The surface this antibody Fv covers is a patch of helices and connecting loops, mixing acidic, polar and hydrophobic side chains, on a carrier domain-containing protein from Roseivirga echinicomitans. All structures and binding outcomes here are computational estimates, and none has been measured.

Target: MSKKLKHPKEIVATALNISIDQLNEDSAYGKTPNWDSLNHVAIINDLETNFEIQIPDSEIENYLTMRAIIELYEKINKHSTGYNKE

Starting design: VH: QVQLVQSGAEVKKPGSSVKVSCKASGGTSSSFFLSWVRQAPGQGLEWMGRIYLKNDDTNYAQKFQGRVTITADKSTSTAYMELSSLRSEDTAVYYCARLESTPKIGVSTLAYWGQGTLVTVSS VL: DIQMTQSPSSVSASVGDRVTITCRASQGINSHLAWYQQTPGKAPKLLIYAASNLQSGVPSRFSGSGSGTDFTLTISSLQPEDFATYYCQQSFDYPKTFGPGTKVDIK

Structure prediction before any mutation:
Amino acid sequence: MSKKLKHPKEIVATALNISIDQLNEDSAYGKTPNWDSLNHVAIINDLETNFEIQIPDSEIENYLTMRAIIELYEKINKHSTGYNKE
Amino acid sequence: QVQLVQSGAEVKKPGSSVKVSCKASGGTSSSFFLSWVRQAPGQGLEWMGRIYLKNDDTNYAQKFQGRVTITADKSTSTAYMELSSLRSEDTAVYYCARLESTPKIGVSTLAYWGQGTLVTVSS
Amino acid sequence: DIQMTQSPSSVSASVGDRVTITCRASQGINSHLAWYQQTPGKAPKLLIYAASNLQSGVPSRFSGSGSGTDFTLTISSLQPEDFATYYCQQSFDYPKTFGPGTKVDIK
């Protein structure tokens, strides 16, 4: 089964069990509904699985905001971007 | 330094199953992505599937869906690949390979390989 | 499934030659492309990741280029230990398919 990278909003919404519409680039740990320490671990696990990366334990706290997660996605996506909308 | 050590060669009859082990040692984590890749005699490399040892998430190539089962024991950093209903065309060297994939690297690559396990299927 | 092709299927070359191997994906894979070297009787060895990045410990005579669908592995000056089979692999989508290989033989 072919798959491409899921967008950070899809990953985070699924991990938090909330609607994508409740998320924006300013969403964050301790600010966004259900984004607590337990569900942050769920977010990290889902990022790892969907992006096929290992996030070192020392770096888990680098991804406490939607903006930081989008930055990671875009770093990976520049290796995975196939769009030619130059 | 990461090392992957696989179980020894096996000779199997058609219709049986084989289970190959791959024990990882070294490195900084016992939770990693591990793939299985096979190579029939004189042929190229064929990706079979992978597991994430952290959560047992698996993905199998469609060709092997229903015949392959990849499992892991995180406490021993060991992965297993079981292939059932063996046929002569399953004769191959079976490799395990560990992904190197971090936010710094940004892609997944098969950076560390086991020595290979020859599985011969003959009557 | 994303099909990977390689050209040429084999090449005969002398020590010191420049060798160029191409790999093509059946659909865009961005830069999610790795190159592996395999000598007979041994496991594959990672050479290049993300299309153009040299793996640690790999000699600088190896280089990779390309993105999208067309990729190239170049050996700038062939050495005796470089006689091997070279495989590309895409890691963009499952299954993570390999190319058929390019054998580099001594002339």

H: and L: mark the antibody's heavy and light chains, and residues without a prefix belong to the target. Numbering is sequential along each chain. Each trial modifies, and is compared with, the working design, meaning the best so far.

## Trial 1

Problem: H:Ser31 hydrogen-bonds to Gln54 through its backbone, H:Phe33 lies against Glu52, Ile53 and Gln54, and H:Ser108 and L:Lys96 both engage Glu52. What do H:S31T, H:F33V, H:S108Y and L:K96R do?

Solution: Computed binding goes down sharply, and no reliable pose emerges. A lost ring and crowding around Glu52 may both contribute.

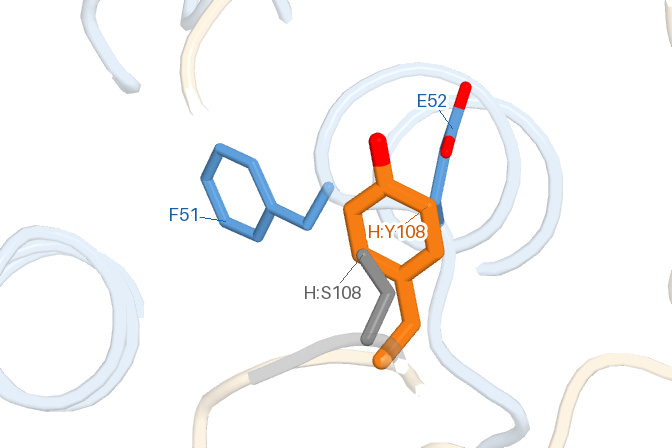
H:S108Y beside Phe51 and Glu52, with the old side chain gray, the new one orange and target residues blue. Here and below, any dashes link polar atoms that lie close in one sampled model; the text follows the consensus of the predictions, so the two can differ.

## Trial 2

Problem: H:Asn55 hydrogen-bonds to Thr49, H:Asp57 rests against it, and H:Ser108 hydrogen-bonds to Glu52. How do H:N55S, H:D57Y and H:S108M fare?

Solution: The variant is a far poorer predicted binder, with an uncertain placement. Methionine lacks serine's hydroxyl for Glu52, one possible cause among three substitutions.

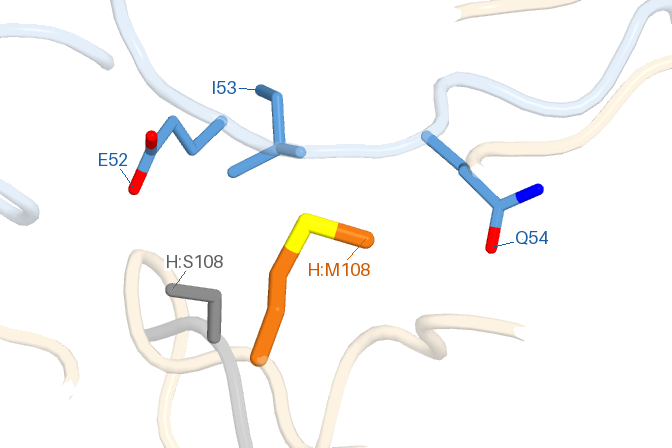
H:S108M with Glu52, Ile53 and Gln54.

## Trial 3

Problem: H:Phe33 and H:Ser108 meet Glu52, while L:Asp93 touches Ser2 and hydrogen-bonds to the Lys3 backbone. What follows from H:F33L, H:S108D and L:D93N?

Solution: Computed binding drops steeply, leaving no trustworthy contacts to inspect. An aspartate next to Glu52 could repel it.

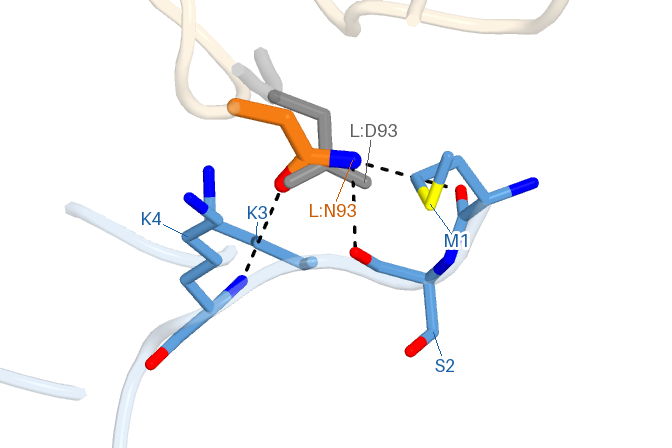
L:D93N near Met1, Ser2, Lys3 and Lys4.

## Trial 4

Problem: H:Phe33 covers Glu52 through Gln54, H:Tyr52 hydrogen-bonds to Glu48, H:Thr102 grazes Ile53 and Gln54, and L:Asp93 meets Ser2 and Lys3. What about H:F33V, H:Y52N, H:T102I and L:D93E?

Solution: This is a much poorer predicted binder, without a dependable pose. Removing two aromatic rings plausibly costs contact surface.

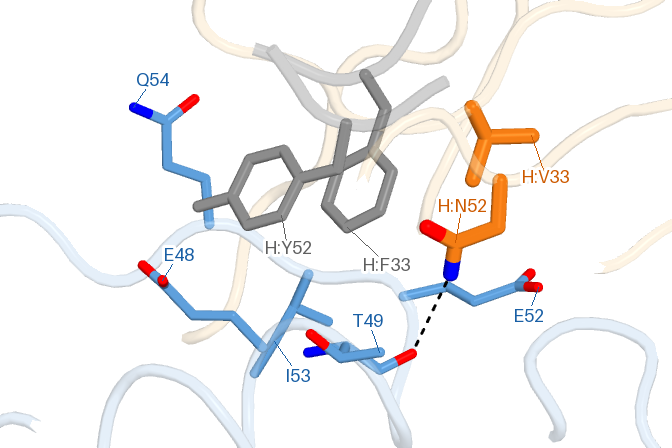
H:F33V and H:Y52N with Glu48, Glu52 and Gln54.

## Trial 5

Problem: H:Asp57 sits against Thr49, and L:Phe92 only brushes Lys3. What happens with H:D57N and L:F92L?

Solution: Computed binding goes up, and both substitutions enter the working design. H:Asn57 still meets Thr49, L:Leu92 has no consistent partner, and L:Ser31 loses its backbone bond with His79. The contacts do not explain the gain, though removing a negative charge near an acidic surface may help.

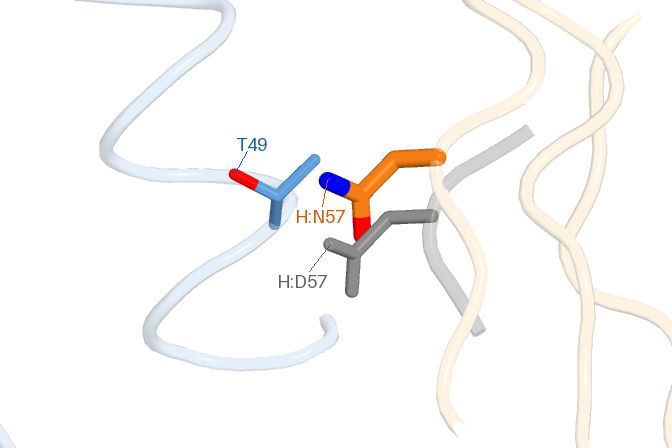
H:D57N beside Thr49.

## Trial 6

Problem: H:Phe33 rests on Glu52 and Ile53, and H:Tyr52 both touches and hydrogen-bonds to Glu48. How do H:F33Y and H:Y52K change the prediction?

Solution: Computed binding falls a long way, and the pose is unresolved. Although lysine complements Glu48 in charge, it may not replace the ring, or the added hydroxyl of H:Tyr33 may fit badly.

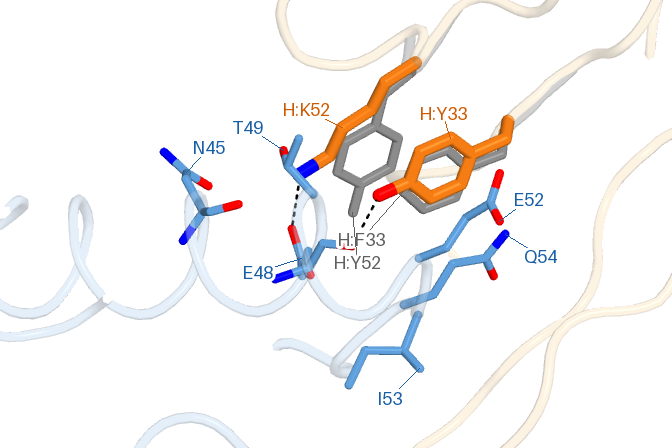
H:F33Y and H:Y52K with Glu48, Glu52 and Ile53.

## Trial 7

Problem: The H:Ser31 backbone bonds to Gln54, L:Ser31 grazes His79, and L:His32 bonds to the Ile76 backbone. What comes of H:S31N, L:S31E and L:H32Y?

Solution: The result is a poorer predicted binder. Both hydrogen bonds survive, L:Glu31 settles against His79 and H:Phe33 reaches Thr49, so the contacts offer no clear reason.

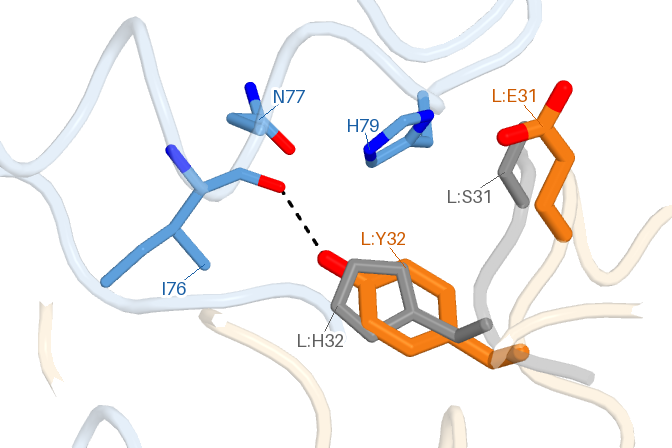
L:H32Y and L:S31E near Ile76, Asn77 and His79.

## Trial 8

Problem: H:Arg50 forms a salt bridge with Glu52, H:Tyr52 bonds to Glu48, H:Lys54 engages Glu48 and Asn45, and H:Asn55 skims Asn45 and Thr49. What do H:R50Y, H:Y52R, H:K54H and H:N55L bring?

Solution: Computed binding goes far down, with no credible pose. Losing both salt-bridging side chains probably outweighs anything the new arginine offers.

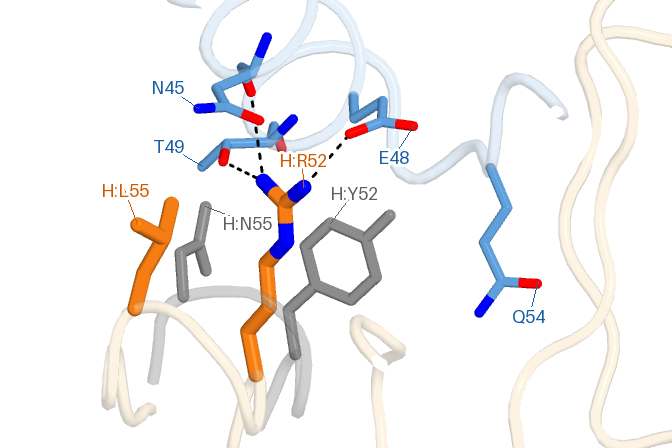
H:Y52R and H:N55L with Asn45, Glu48 and Thr49.

## Trial 9

Problem: H:Arg50 and H:Ser108 hold Glu52, H:Gly106 lightly touches Ile76 and His79, and L:Asp93 bonds to the Lys3 backbone. How do H:R50I, H:G106W, H:S108K and L:D93E perform?

Solution: They make a much poorer predicted binder. H:Trp106 gains contact with Ile76, Thr81 and Gly82, but Glu52 loses a salt bridge and a hydrogen bond, and bonds to the Lys3 and Ile76 backbones disappear. Added bulk apparently cannot repay those polar losses.

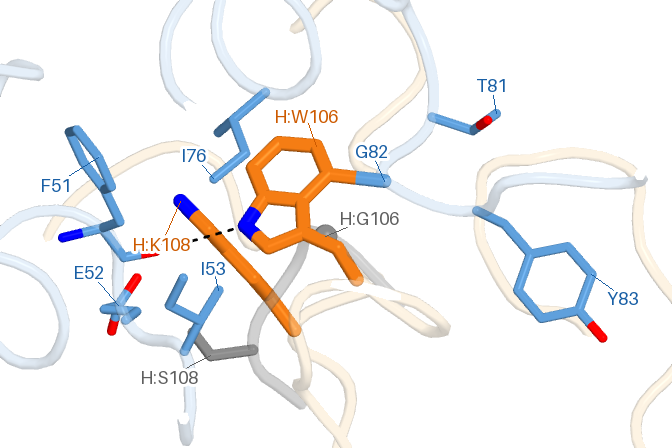
H:G106W and H:S108K with Glu52, Ile76, Thr81 and Gly82.

## Trial 10

Problem: Hydrogen bonds link H:Ser29 to Gln54, L:Asp93 to the Lys3 backbone, and H:Ser108 and L:Tyr94 to Glu52. What is the effect of H:S29D, H:S108T, L:D93H and L:Y94F?

Solution: Computed binding plunges, and the antibody cannot be placed reliably. Altering four hydrogen-bonding side chains together may disrupt too much of the network.

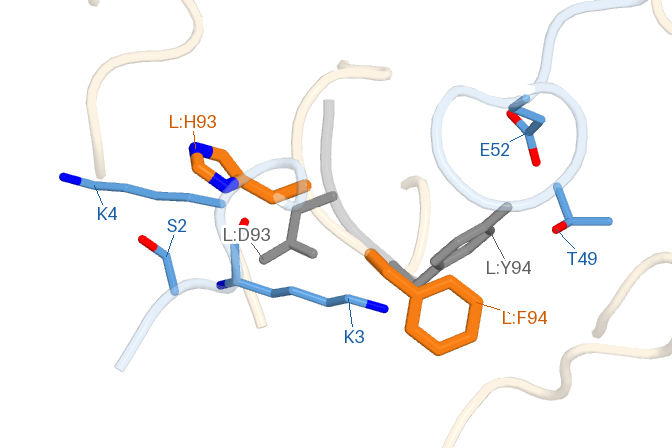
L:D93H and L:Y94F, overlaid on the earlier design's pose, near Lys3 and Glu52.

## Trial 11

Problem: H:Pro103 nestles against Ile55 and Pro56, and its backbone bonds to Lys75. H:Gly106 skims Ile76 and His79, while L:Leu92 lacks a regular contact. What about H:P103V, H:G106I and L:L92Y?

Solution: Computed binding goes down. H:Val103 keeps the backbone bond but loses proline's packing, H:Ile106 meets Lys75, Ile76 and Tyr83, and L:Tyr92 grazes Lys3 and Lys4. Proline's fit may matter more than these additions.

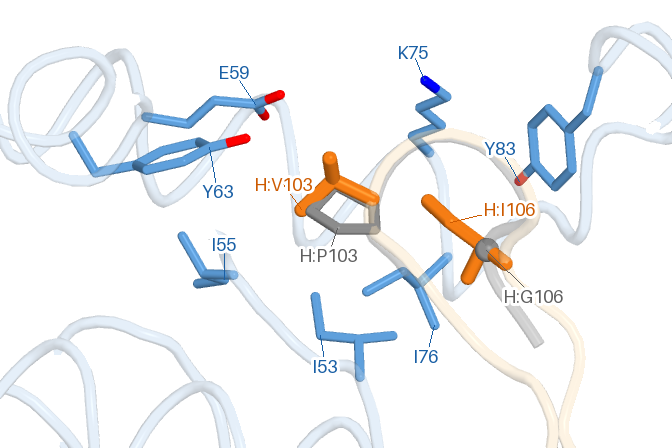
H:P103V and H:G106I with Ile55, Lys75, Ile76 and Tyr83.

## Trial 12

Problem: H:Pro103 contacts Ile55, Pro56 and Lys75, and L:Ser31 just reaches His79. Where do H:P103M and L:S31T lead?

Solution: To a far poorer predicted binder. H:Met103 lies against Ile53 and Ile55, L:Thr31 has no lasting contact, and hydrogen bonds to Lys75, Ile76 and Lys3 vanish. Flexible methionine may fail to hold the loop as rigid proline does.

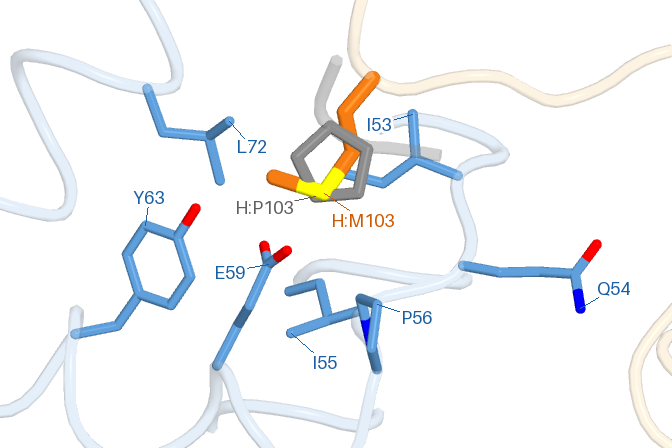
H:P103M among Ile53, Ile55, Pro56 and Leu72.

## Trial 13

Problem: The H:Ser31 backbone bonds to Gln54, L:Ser31 brushes His79, L:Ser91 has no settled partner, and L:Lys96 pairs with Glu52. What do H:S31G, L:S31E, L:S91Y and L:K96Y do?

Solution: The variant is a better predicted binder and becomes the working design. In a shifted pose, L:Tyr96 hydrogen-bonds to Lys4 and Glu52, the L:Tyr91 backbone bonds to Lys4, and H:Val107 meets Ile76. L:Asp93 moves its bond from Lys3 to Lys4, and H:Ser108 loses its bond to Glu52. Engaging Lys4 may explain the gain, but no substitution is isolated.

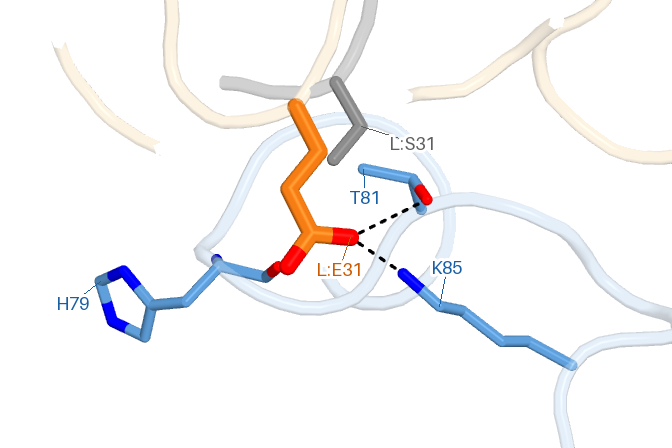
L:S31E with His79, Thr81 and Lys85.

## Trial 14

Problem: H:Asn57 touches Thr49, L:Glu31 grazes His79, the L:Tyr91 backbone bonds to Lys4, and L:Leu92 skims Lys4, Leu5 and Asn77. What if H:N57D, L:E31S, L:Y91S and L:L92F restore the starting residues?

Solution: Computed binding declines. The pose moves, recovering bonds to His79 and Glu52 but losing bonds to Lys4 and packing against Ile53 and Ile76. That exchange seems unfavorable overall.

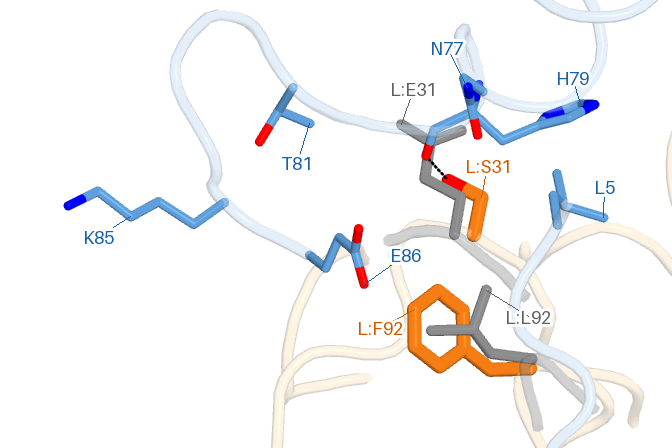
L:E31S and L:L92F near Leu5, Asn77 and His79.

## Trial 15

Problem: The H:Gly31 backbone bonds to Gln54, L:His32 contacts Ile76 and Asn77, and L:Tyr94 touches Lys4 and bonds to Glu52. How do H:G31S, L:H32Y and L:Y94N fare?

Solution: Computed binding rises, and all three join the working design. As the pose adjusts, L:Tyr32 lies against Lys4 and hydrogen-bonds to Asn77, L:Leu92 engages Ser2 and Leu5, and L:Asn94 makes no persistent contact. L:H32Y also appears in the poorer variant of trial 7, so its value may depend on its neighbors.

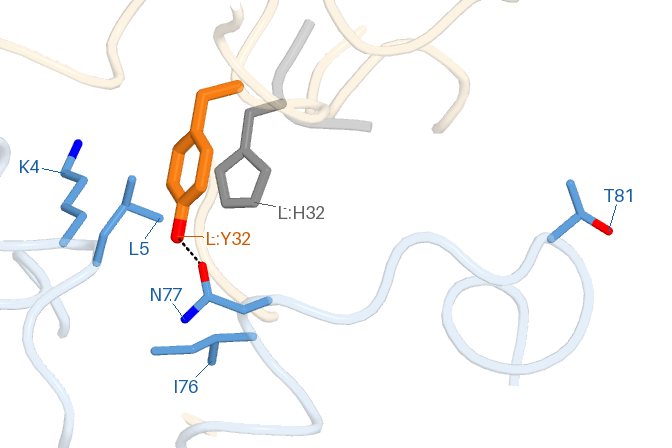
L:H32Y with Lys4, Leu5, Ile76 and Asn77.

## Trial 16

Problem: L:Glu31 brushes Lys78, and the L:Tyr91 backbone bonds to Lys4. What results from L:E31N and L:Y91S?

Solution: A poorer predicted binder, although both contacts persist. They leave the decline unexplained, but glutamate's charge near lysine, or tyrosine's support of its loop, could matter.

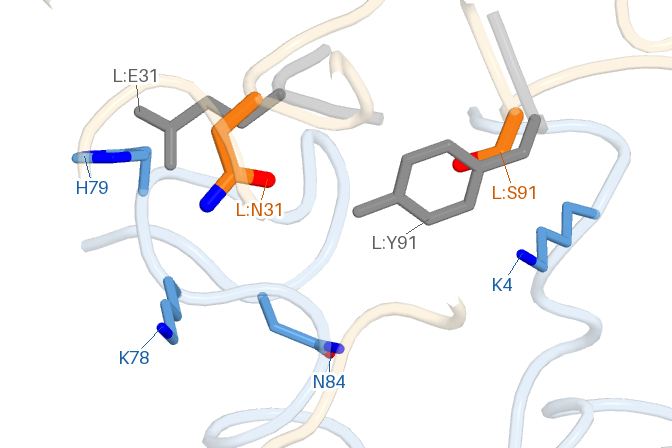
L:E31N and L:Y91S near Lys4 and Lys78.

## Trial 17

Problem: H:Ser29 bonds to Gln54, H:Pro103 contacts Ile55, Leu72 and Lys75, L:Asn30 grazes Leu5, and L:Asp93 rests on Ser2. What happens with H:S29G, H:P103A, L:N30S and L:D93Y?

Solution: Computed binding goes down heavily. In a displaced pose, L:Ser30 bonds to Ser80 and L:Tyr93 meets Met1 and Lys3, but H:Gly29 loses Gln54 and H:Ala103 makes only glancing contacts. Loosening the hydrophobic packing is a plausible cause.

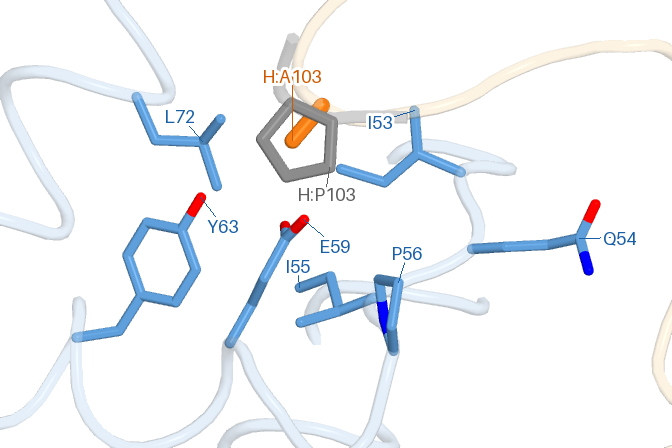
H:P103A with Ile53, Ile55, Tyr63 and Leu72.

## Trial 18

Problem: H:Lys54 engages Asn45 and Glu48, H:Asn55 skims Asn45 and Thr49, and the L:Tyr91 backbone bonds to Lys4. What do H:K54M, H:N55L and L:Y91F produce?

Solution: A much poorer predicted binder, in a different pose. H:Met54 has no stable partner, and H:Leu55 and L:Phe91 hardly reach the target. Losing the charge that pairs with Glu48 probably contributes.

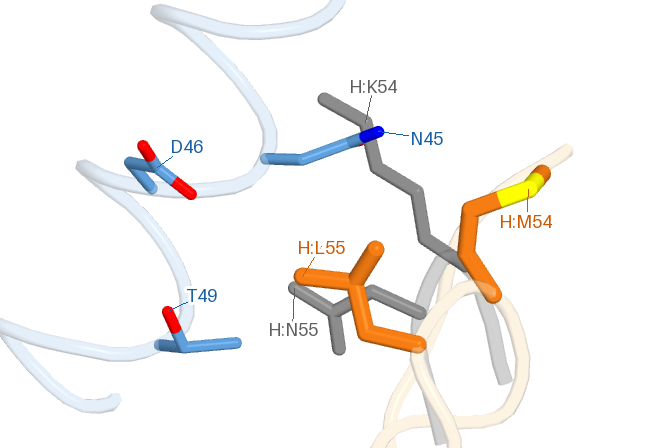
H:K54M and H:N55L near Asn45, Asp46 and Thr49, with the old binder overlaid on the new pose.

## What this target wants

The best design comes from trial 15 and is a far better predicted binder than the start, with a confidently modelled interface. It carries H:D57N, L:S31E, L:H32Y, L:S91Y, L:F92L, L:Y94N and L:K96Y.

Final design: VH: QVQLVQSGAEVKKPGSSVKVSCKASGGTSSSFFLSWVRQAPGQGLEWMGRIYLKNDNTNYAQKFQGRVTITADKSTSTAYMELSSLRSEDTAVYYCARLESTPKIGVSTLAYWGQGTLVTVSS VL: DIQMTQSPSSVSASVGDRVTITCRASQGINEYLAWYQQTPGKAPKLLIYAASNLQSGVPSRFSGSGSGTDFTLTISSLQPEDFATYYCQQYLDNPYTFGPGTKVDIK

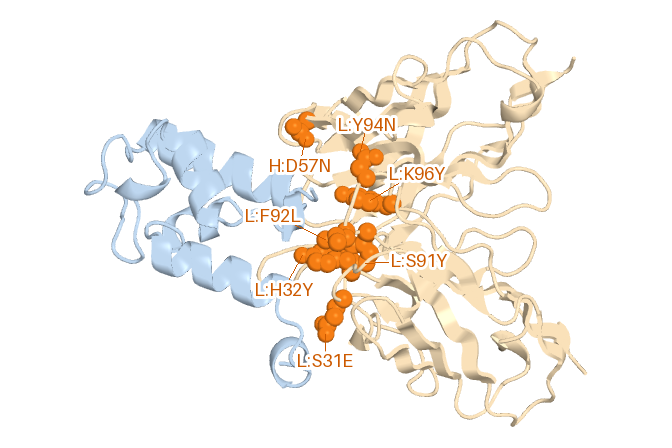
The final complex, with the target pale blue, the binder pale orange and side chains that differ from the start as orange spheres.

The predictions favor positive charges and hydrogen-bond donors around the two glutamates: H:Arg50 and L:Tyr96 for Glu52, and H:Lys54 and H:Tyr52 for Glu48. Nearby, they favor aromatic H:Phe33, small H:Ser108 and neutral H:Asn57. Gln54 takes hydrogen bonds from H:Ser29 and the backbones of H:Ser31 and H:Ser101.

Compact nonpolar side chains suit the modelled hydrophobic patch, with H:Pro103 on Ile55 and Leu72, and H:Val107 on Ile76. In the light chain, aromatic L:Tyr32 and L:Tyr91 and aliphatic L:Leu92 engage the target's N-terminal segment, partly through backbone bonds.

The predictions argue against stripping the heavy chain's salt bridges, replacing its contacting rings or H:Pro103, or enlarging H:Ser108. Because every trial combines substitutions, these preferences for individual positions remain inferences.